# Tuning a Minibinder Against a Fungal EGF-like Domain-Containing Protein

The target was an EGF-like domain-containing protein from the leotiomyceta fungi, possibly a single domain of it. Its binding site centred on a β-strand, flanked by loops and the start of a helix.

Target sequence: MQLSIFTLALVAVSGTQAATHEAAACVSNRVSSPMGGTAWSVSYNWQTTYEVLADATECACNYYKARNKGSEWWNTCPDCTFDGTVCNSPEGHIGGDEMEYYCKELCGAQGSEAD

Starting binder sequence: HIELEIIVPLPGGTQKVIEIEGDFNRATERRIRRILRQAKREAPPDPDRPVRFEMRTRRSDPDYRRLRRLVRRFERSQ

This is the structural model for those sequences.
């Protein structure tokens, strides 16, 4: 009786998909490709290459820091600080979707990368 | 299994990031060595802006020590 209630209730409820990050950057020219393998082999290693755009990252970091709407942890980033290359949030305010939006829609990048 | 980031400074303040994930076999090692040779050609000749590395490979993985040795050898050569 107690074992089944305890097991089922704890596992089924914890399904949050949101991830927050302490660092993110705006990027361009993201390419992912397999390394190695042959026409008759399906075993691939992966290489991903992208360029971090410092100006776009500063732009996005400033927009995120200035955001004052929303009540979720990732809706605002009061501790967002641009370090010359990357937007940092020591308290982990950076949401991946939010940074992607700032980078692509407001700051002219092709996307974002987060830690 | 390895996870490696190679961060190459470029002229004009841009950084090129190359992430490599998978098995650390002879072909992967050759590819990494080619990437590092290309990185030396692309990076400005500035000792304050070296090619940098982030290794997210587990320290207990047998591949970790081989990869770390390759990385440290390159770091000493720049």
């Amino acid at each position: 009786m107690q074992l089944s209630i305890f097991t089922l209730a704890l596992v089924a409820v914890s399904g949050t998909q949101a991830a927050t990050h302490e660092a993110a950057a705006c990027v361009s020219n993201r390419v992912s490709s397999p390394m190695g393998g042959t026409a008759w082999s399906v075993s691939y290693n992966w290489q991903t290459t992208y360029e971090v755009l410092a100006d776009a990252t500063e732009c996005a970091c400033n927009y995120y820091k200035a955001r004052n709407k929303g009540s979720e942890w990732w809706n605002t980033c009061p501790d967002c600080t641009f370090d010359g290359t990357v937007c940092n949030s020591p308290e982990g305010h950076i949401g991946g979707d939010e940074m992607e939006y700032y980078c692509k829609e407001l700051c002219g990048a092709q996307g974002s990368e987060a830690d | 299994h390895i996870e490696l980031e190679i961060i190459v400074p470029l002229p004009g303040g841009t950084q090129k990031v190359i992430e490599i994930e998978g098995d650390f076999n002879r072909a992967t090692e050759r590819r990494i060595r080619r990437i590092l040779r290309q990185a030396k050609r692309e990076a400005p000749p500035d000792p304050d802006r070296p090619v940098r590395f982030e290794m997210r490979t587990r320290r207990s993985d047998p591949d970790y020590r081989r990869l770390r040795r390759l990385v440290r050898r390159f770091e000493r050569s720049q």

The 78-residue minibinder paired its second strand with target Trp46 to Val52 through backbone hydrogen bonds, while its first helix reached target Met35, Asn45 and Gln47. Each trial mutated the best design so far, called the parent sequence. All structures and binding changes came from computation, not measurement.

## Trial 1: Thr28Asn

Thr28, in the binder's first helix, hydrogen-bonded to target Asn45. Following Thr28Asn, the binder was predicted to bind less tightly than the parent sequence, and the mutation was dropped. Asn28 kept the bond and added contact with target Met35, so the contacts did not explain the loss.

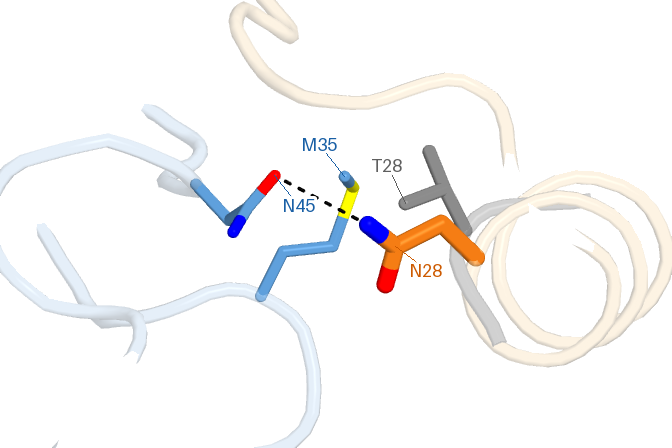
Thr28Asn, with the old side chain in gray overlaid on the new pose, the new one in orange, and target Met35 and Asn45 in blue. Only one of the repeated predictions is pictured each time, with dashes for its possible hydrogen bonds; the text follows the consensus of the predictions, so the two can differ.

## Trial 2: Asn25His

Asn25, in a binder loop, only grazed target Asn45. The binder bearing Asn25His was expected to stick about as well as the parent sequence, which was retained. His25 brushed target Ser43 and Asn45, probably too lightly to matter.

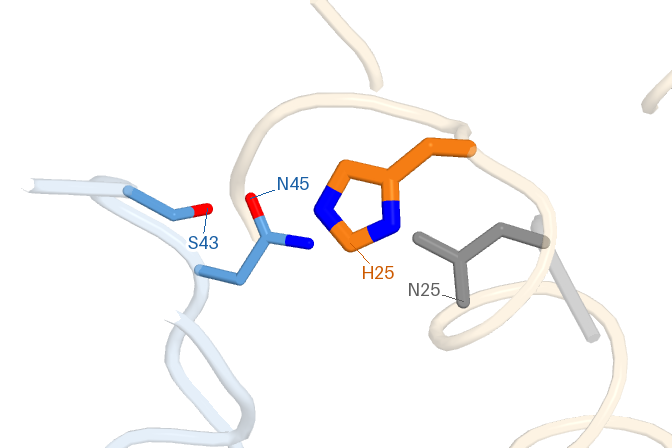
Asn25His beside target Ser43 and Asn45.

## Trial 3: Ile18Lys

Ile18, in the binder's second strand, rested against target Gln47 and Thr49. In the Ile18Lys variant, predicted recognition of the target was far poorer than in the parent sequence, so Ile18 stayed. No reliable bound arrangement emerged. A long, charged side chain may have been a poor substitute for a compact, β-branched one, a shape that favors strands.

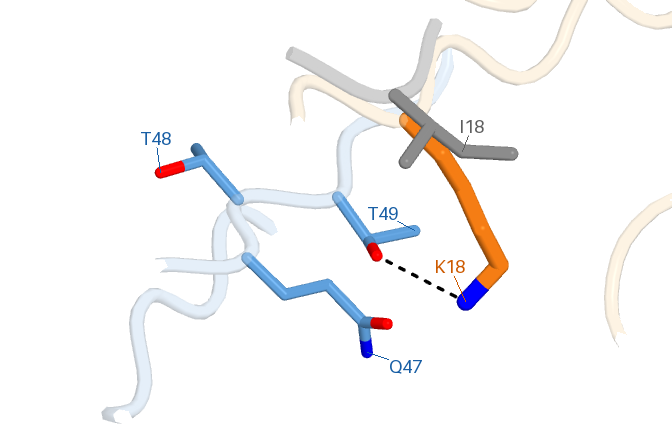
Ile18Lys with target Gln47, Thr48 and Thr49.

## Trial 4: Asp23Pro

The binder's loop residue Asp23 hydrogen-bonded through its backbone to target Asn45. After Asp23Pro, modelled binding was about as tight as before, and the parent sequence stood. Pro23 preserved that bond and leaned on target Ser43 and Asn45, but binder Arg31 lost its hydrogen bond to target Gln47. Gain and loss may have cancelled.

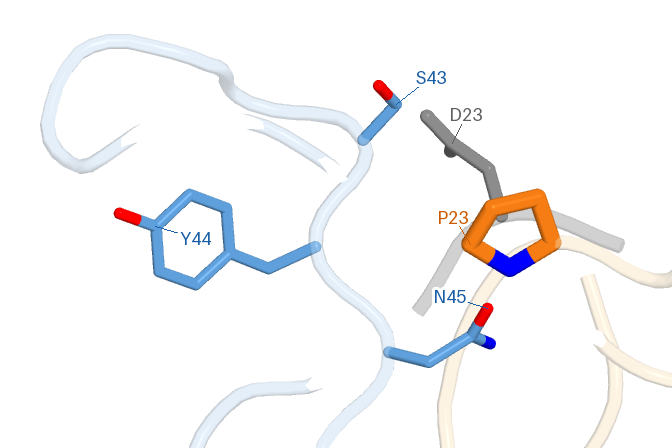
Asp23Pro near target Ser43, Tyr44 and Asn45.

## Trial 5: Glu21Ile

Glu21, in the binder's second strand, paired with the backbone of target Trp46. The binder bearing Glu21Ile was predicted to hold on about as well as the parent sequence and was not adopted. The pairing survived, presumably because it needed no particular side chain. Binder Gln15 gained contact with target Val52, while binder Glu19 let go of target Tyr50.

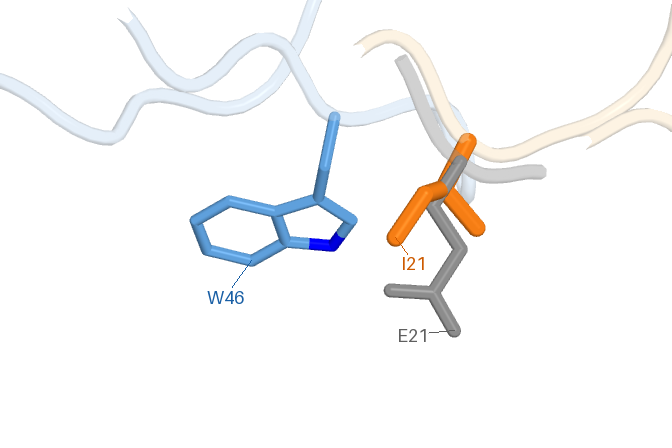
Glu21Ile beside target Trp46.

## Trial 6: Val17Gln

Val17, midway along the binder's second strand, lay against target Tyr50 and shared backbone hydrogen bonding with it. In the Val17Gln variant, computed recognition was far poorer, and Val17 was kept. The binder could not be placed with confidence. Valine's short, branched hydrocarbon probably suited both the strand and the aromatic neighbour better than a flexible amide did.

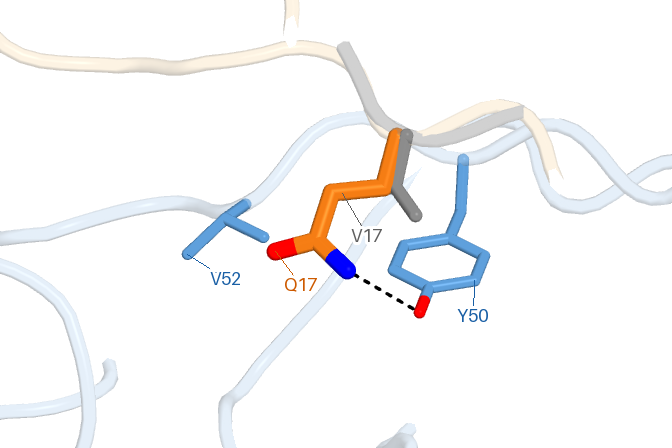
Val17Gln with target Tyr50 and Val52.

## Trial 7: Gln15Asp

Gln15, early in the binder's second strand, paired with the backbone of target Val52 and hydrogen-bonded to target Thr85. Following Gln15Asp, the binder was predicted to bind more tightly, and it became the parent sequence. Asp15 kept the pairing but gave up Thr85, while binder Ile7 and Val17 gained contact with target Ile5. The shorter side chain may have let these hydrophobic groups settle together.

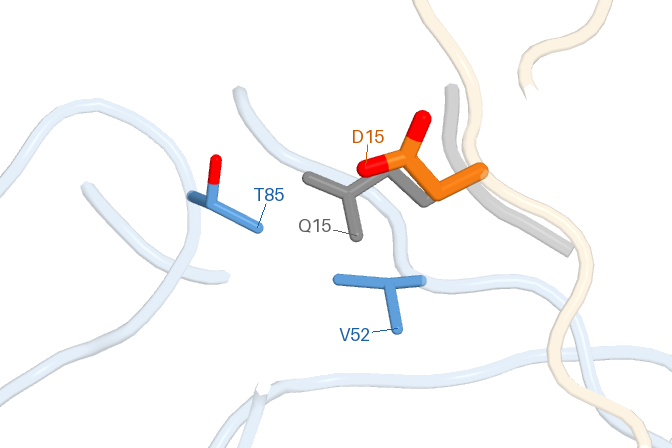
Gln15Asp near target Val52 and Thr85.

## Trial 8: Ile18Met

Binder Ile18 still lay across target Gln47 and Thr49. The binder bearing Ile18Met was expected to stick far worse than the parent sequence and was discarded. Its placement on the target was uncertain. Because methionine is also hydrophobic, the result suggested that shape mattered here more than greasiness.

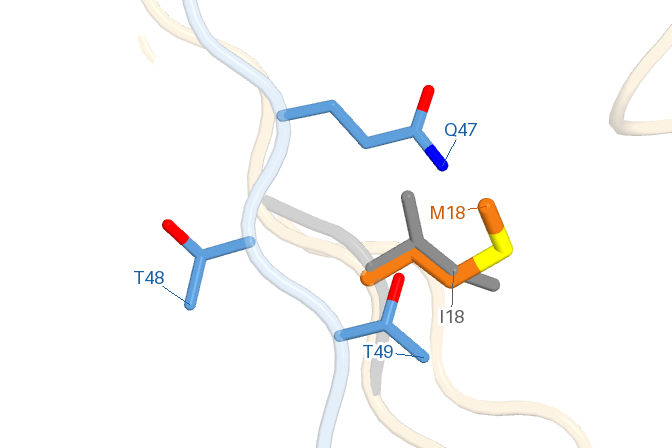
Ile18Met with target Gln47, Thr48 and Thr49.

## Trial 9: Asp23Leu

Binder Asp23 reached target Asn45 through its loop backbone. In the Asp23Leu variant, predicted recognition roughly equalled that of the parent sequence, which remained in place. The backbone bond persisted, although binder Val17 lost contact with target Ile5. As with proline, the side chain's identity seemed to matter little.

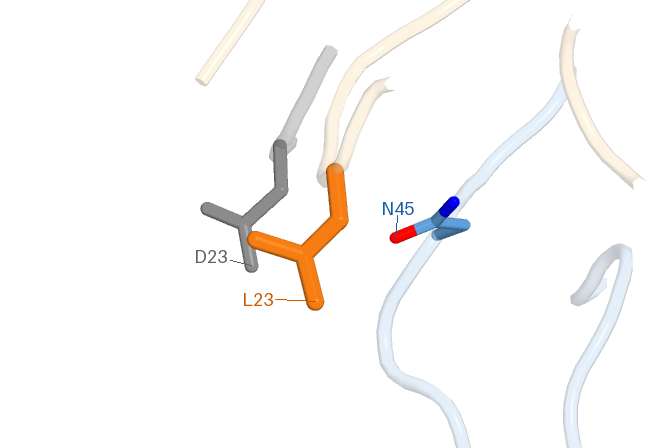
Asp23Leu beside target Asn45.

## Trial 10: Ile18Thr and Val71Leu

Binder Ile18 touched target Gln47 and Thr49, whereas Val71, in the binder's second helix, made no lasting contact. Following Ile18Thr and Val71Leu, computed binding was about as tight as before, and neither was kept. Thr18 stayed against Gln47 and hydrogen-bonded to Thr49; Leu71 remained unengaged. Threonine's β-branch plausibly stood in for isoleucine's, though the pair could not establish this.

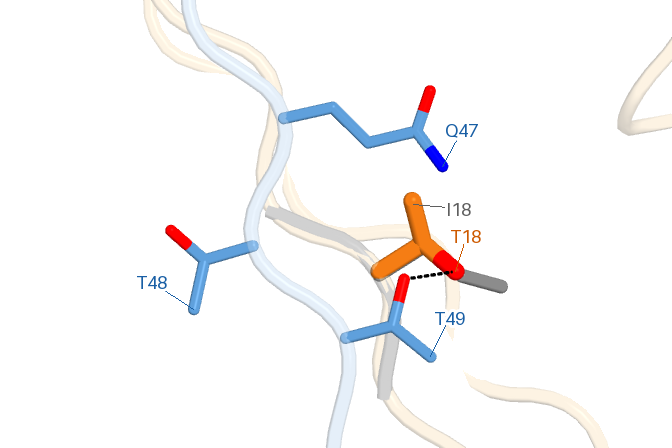
Ile18Thr facing target Gln47, Thr48 and Thr49.

## Trial 11: Ile18Ser and Ile35Leu

Ile35, in the binder's first helix, skimmed target Gln47, which binder Ile18 contacted along with target Thr49. The binder bearing Ile18Ser and Ile35Leu was predicted to stick worse than the parent sequence, so both were dropped. Leu35 settled against Gln47, but Ser18 scarcely reached target Thr48 and Thr49, and binder Ile7 and Val17 lost target Ile5. Serine may have been too small, although the two effects were not separated.

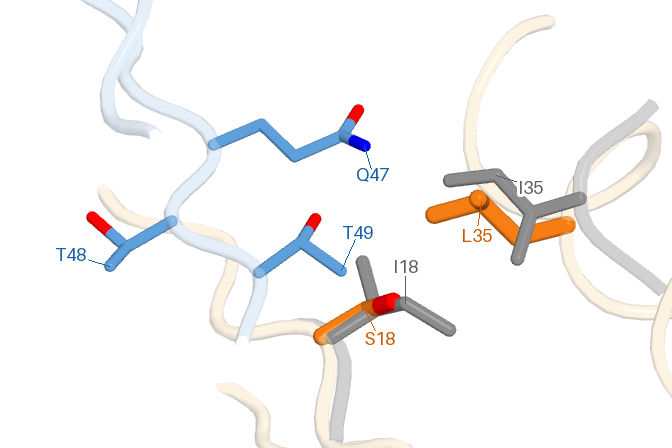
Ile18Ser and Ile35Leu with target Gln47, Thr48 and Thr49.

## Trial 12: Ile18Thr

Binder Ile18, over target Gln47 and Thr49, was now mutated alone. In the Ile18Thr variant, modelled recognition about matched that of the parent sequence, which kept isoleucine. Thr18 again touched Gln47 and bonded to Thr49, while contact with target Glu51 passed from binder Thr14 to Lys16. This supported a preference for β-branching, whether polar or not.

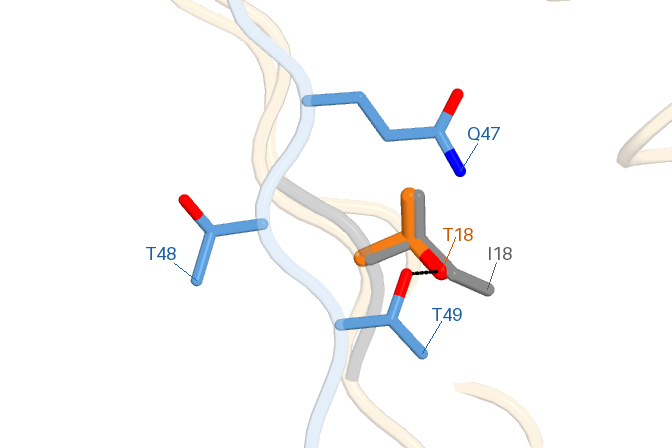
Ile18Thr beside target Gln47, Thr48 and Thr49.

## Trial 13: Thr28Gln

The binder's helical Thr28 formed a hydrogen bond with target Asn45. Following Thr28Gln, the binder was expected to bind less tightly, and threonine stayed. Gln28 lay against target Met35 and Asn45 without that bond, and binder Val17 lost target Ile5. Since asparagine had also fared worse despite keeping the bond, the position seemed to prefer threonine's compact shape.

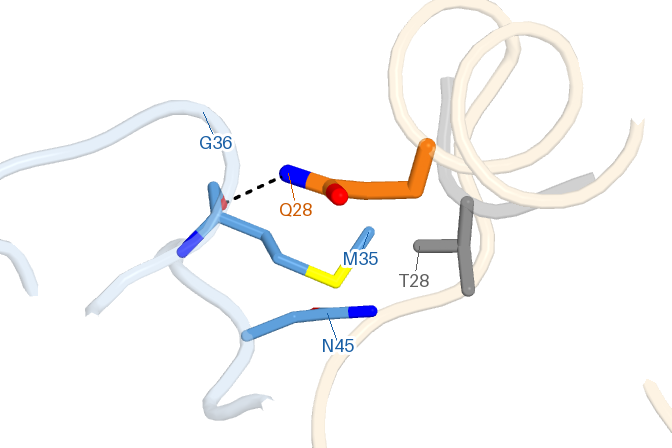
Thr28Gln near target Met35, Gly36 and Asn45.

## Trial 14: Asp15Glu and Val17Met

Binder Asp15 and Val17 paired with the backbones of target Val52 and Tyr50, and Val17 also nestled against target Ile5 and Tyr50. The binder bearing Asp15Glu and Val17Met was predicted to stick far worse than the parent sequence and was rejected. Both pairings held, and Met17 touched target Phe6, Tyr50 and Val52, but neither it nor binder Ile7 retained target Ile5. Longer side chains may have disturbed the fit, with either mutation or both responsible.

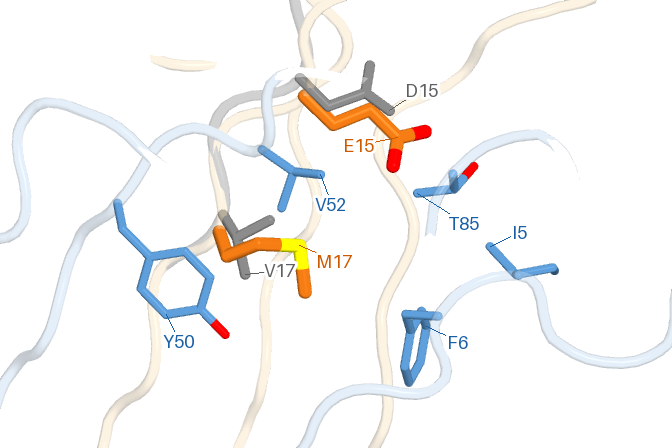
Asp15Glu and Val17Met among target Ile5, Phe6, Tyr50, Val52 and Thr85.

## Trial 15: Asp15Thr and Pro44Leu

Binder Asp15 paired with target Val52, while Pro44, in a binder loop, had no consistent target contact. In the variant with Asp15Thr and Pro44Leu, predicted recognition improved, making it the parent sequence. Thr15 kept the pairing, Leu44 found no steady partner, and binder Thr14 lost target Glu51, so the contacts offered no explanation. Threonine's preference for strands may have helped, but neither mutation was tested alone.

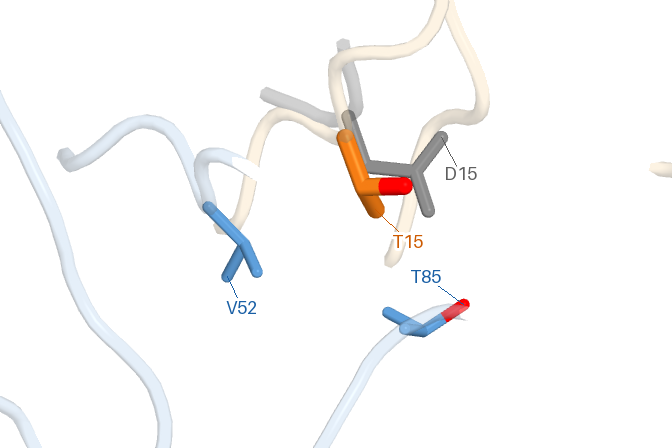
Asp15Thr near target Val52 and Thr85.

## Trial 16: Glu21Asp

Binder Glu21 shared backbone hydrogen bonding with target Trp46. Following Glu21Asp, the binder was computed to bind about as tightly as the parent sequence, which was retained. The contacts were unchanged, again suggesting that the backbone did the work here.

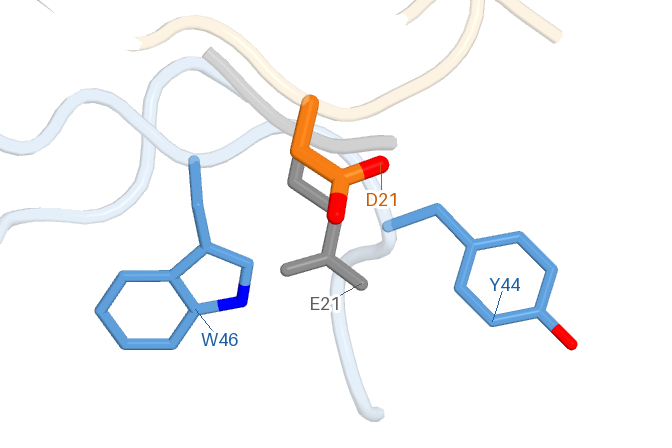
Glu21Asp with target Tyr44 and Trp46.

## Trial 17: Gly13Asn

Gly13, in the loop before the binder's second strand, made only glancing contact with target Ala54. The binder bearing Gly13Asn was predicted to stick better than the parent sequence and replaced it. Asn13 lay against Ala54, formed a backbone hydrogen bond with it and also bonded to target Asp55. Binder Thr14 and Lys16 both gained contact with target Glu51. Asparagine appeared to extend the pairing to the start of the target's helix.

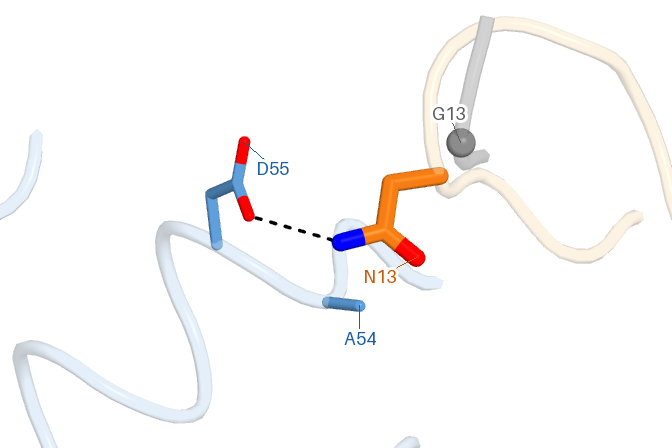
Gly13Asn beside target Ala54 and Asp55.

## The final design

The best design came from trial 17 and differed from the start by Gly13Asn, Gln15Thr and Pro44Leu. It was predicted to bind far better than the starting binder, with a confidently modelled interface.

Final binder sequence: HIELEIIVPLPGNTTKVIEIEGDFNRATERRIRRILRQAKREALPDPDRPVRFEMRTRRSDPDYRRLRRLVRRFERSQ

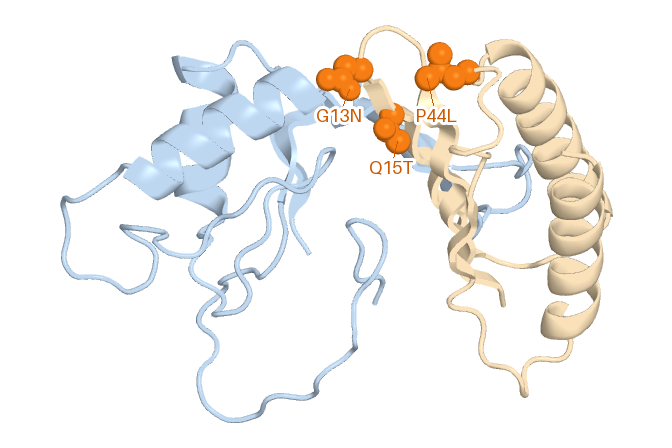
The final complex, with the target in pale blue, the binder in pale orange and the side chains that differ from the start as orange spheres.

## What this target wants from a binder

The predictions favored a binder strand whose backbone paired with target Trp46, Thr48, Tyr50 and Val52, extended by binder Asn13 to target Ala54 and Asp55. Compact side chains suited this strand. Binder position 15 favored aspartate over glutamine, and did best with threonine, tested only alongside Leu44. Position 17 favored valine, which finally lay against target Phe6 and Tyr50. Position 18 favored β-branched isoleucine or threonine against target Gln47. From the helix, binder Thr28 bonded to target Asn45, and Arg31, never varied, met target Met35 and Gln47.

Binder positions 21, 23 and 25 tolerated the substitutions tried, without predicted gain. The predictions argued against asparagine or glutamine at 28, tentatively against serine at 18, and most strongly against long, flexible side chains at 17 and 18.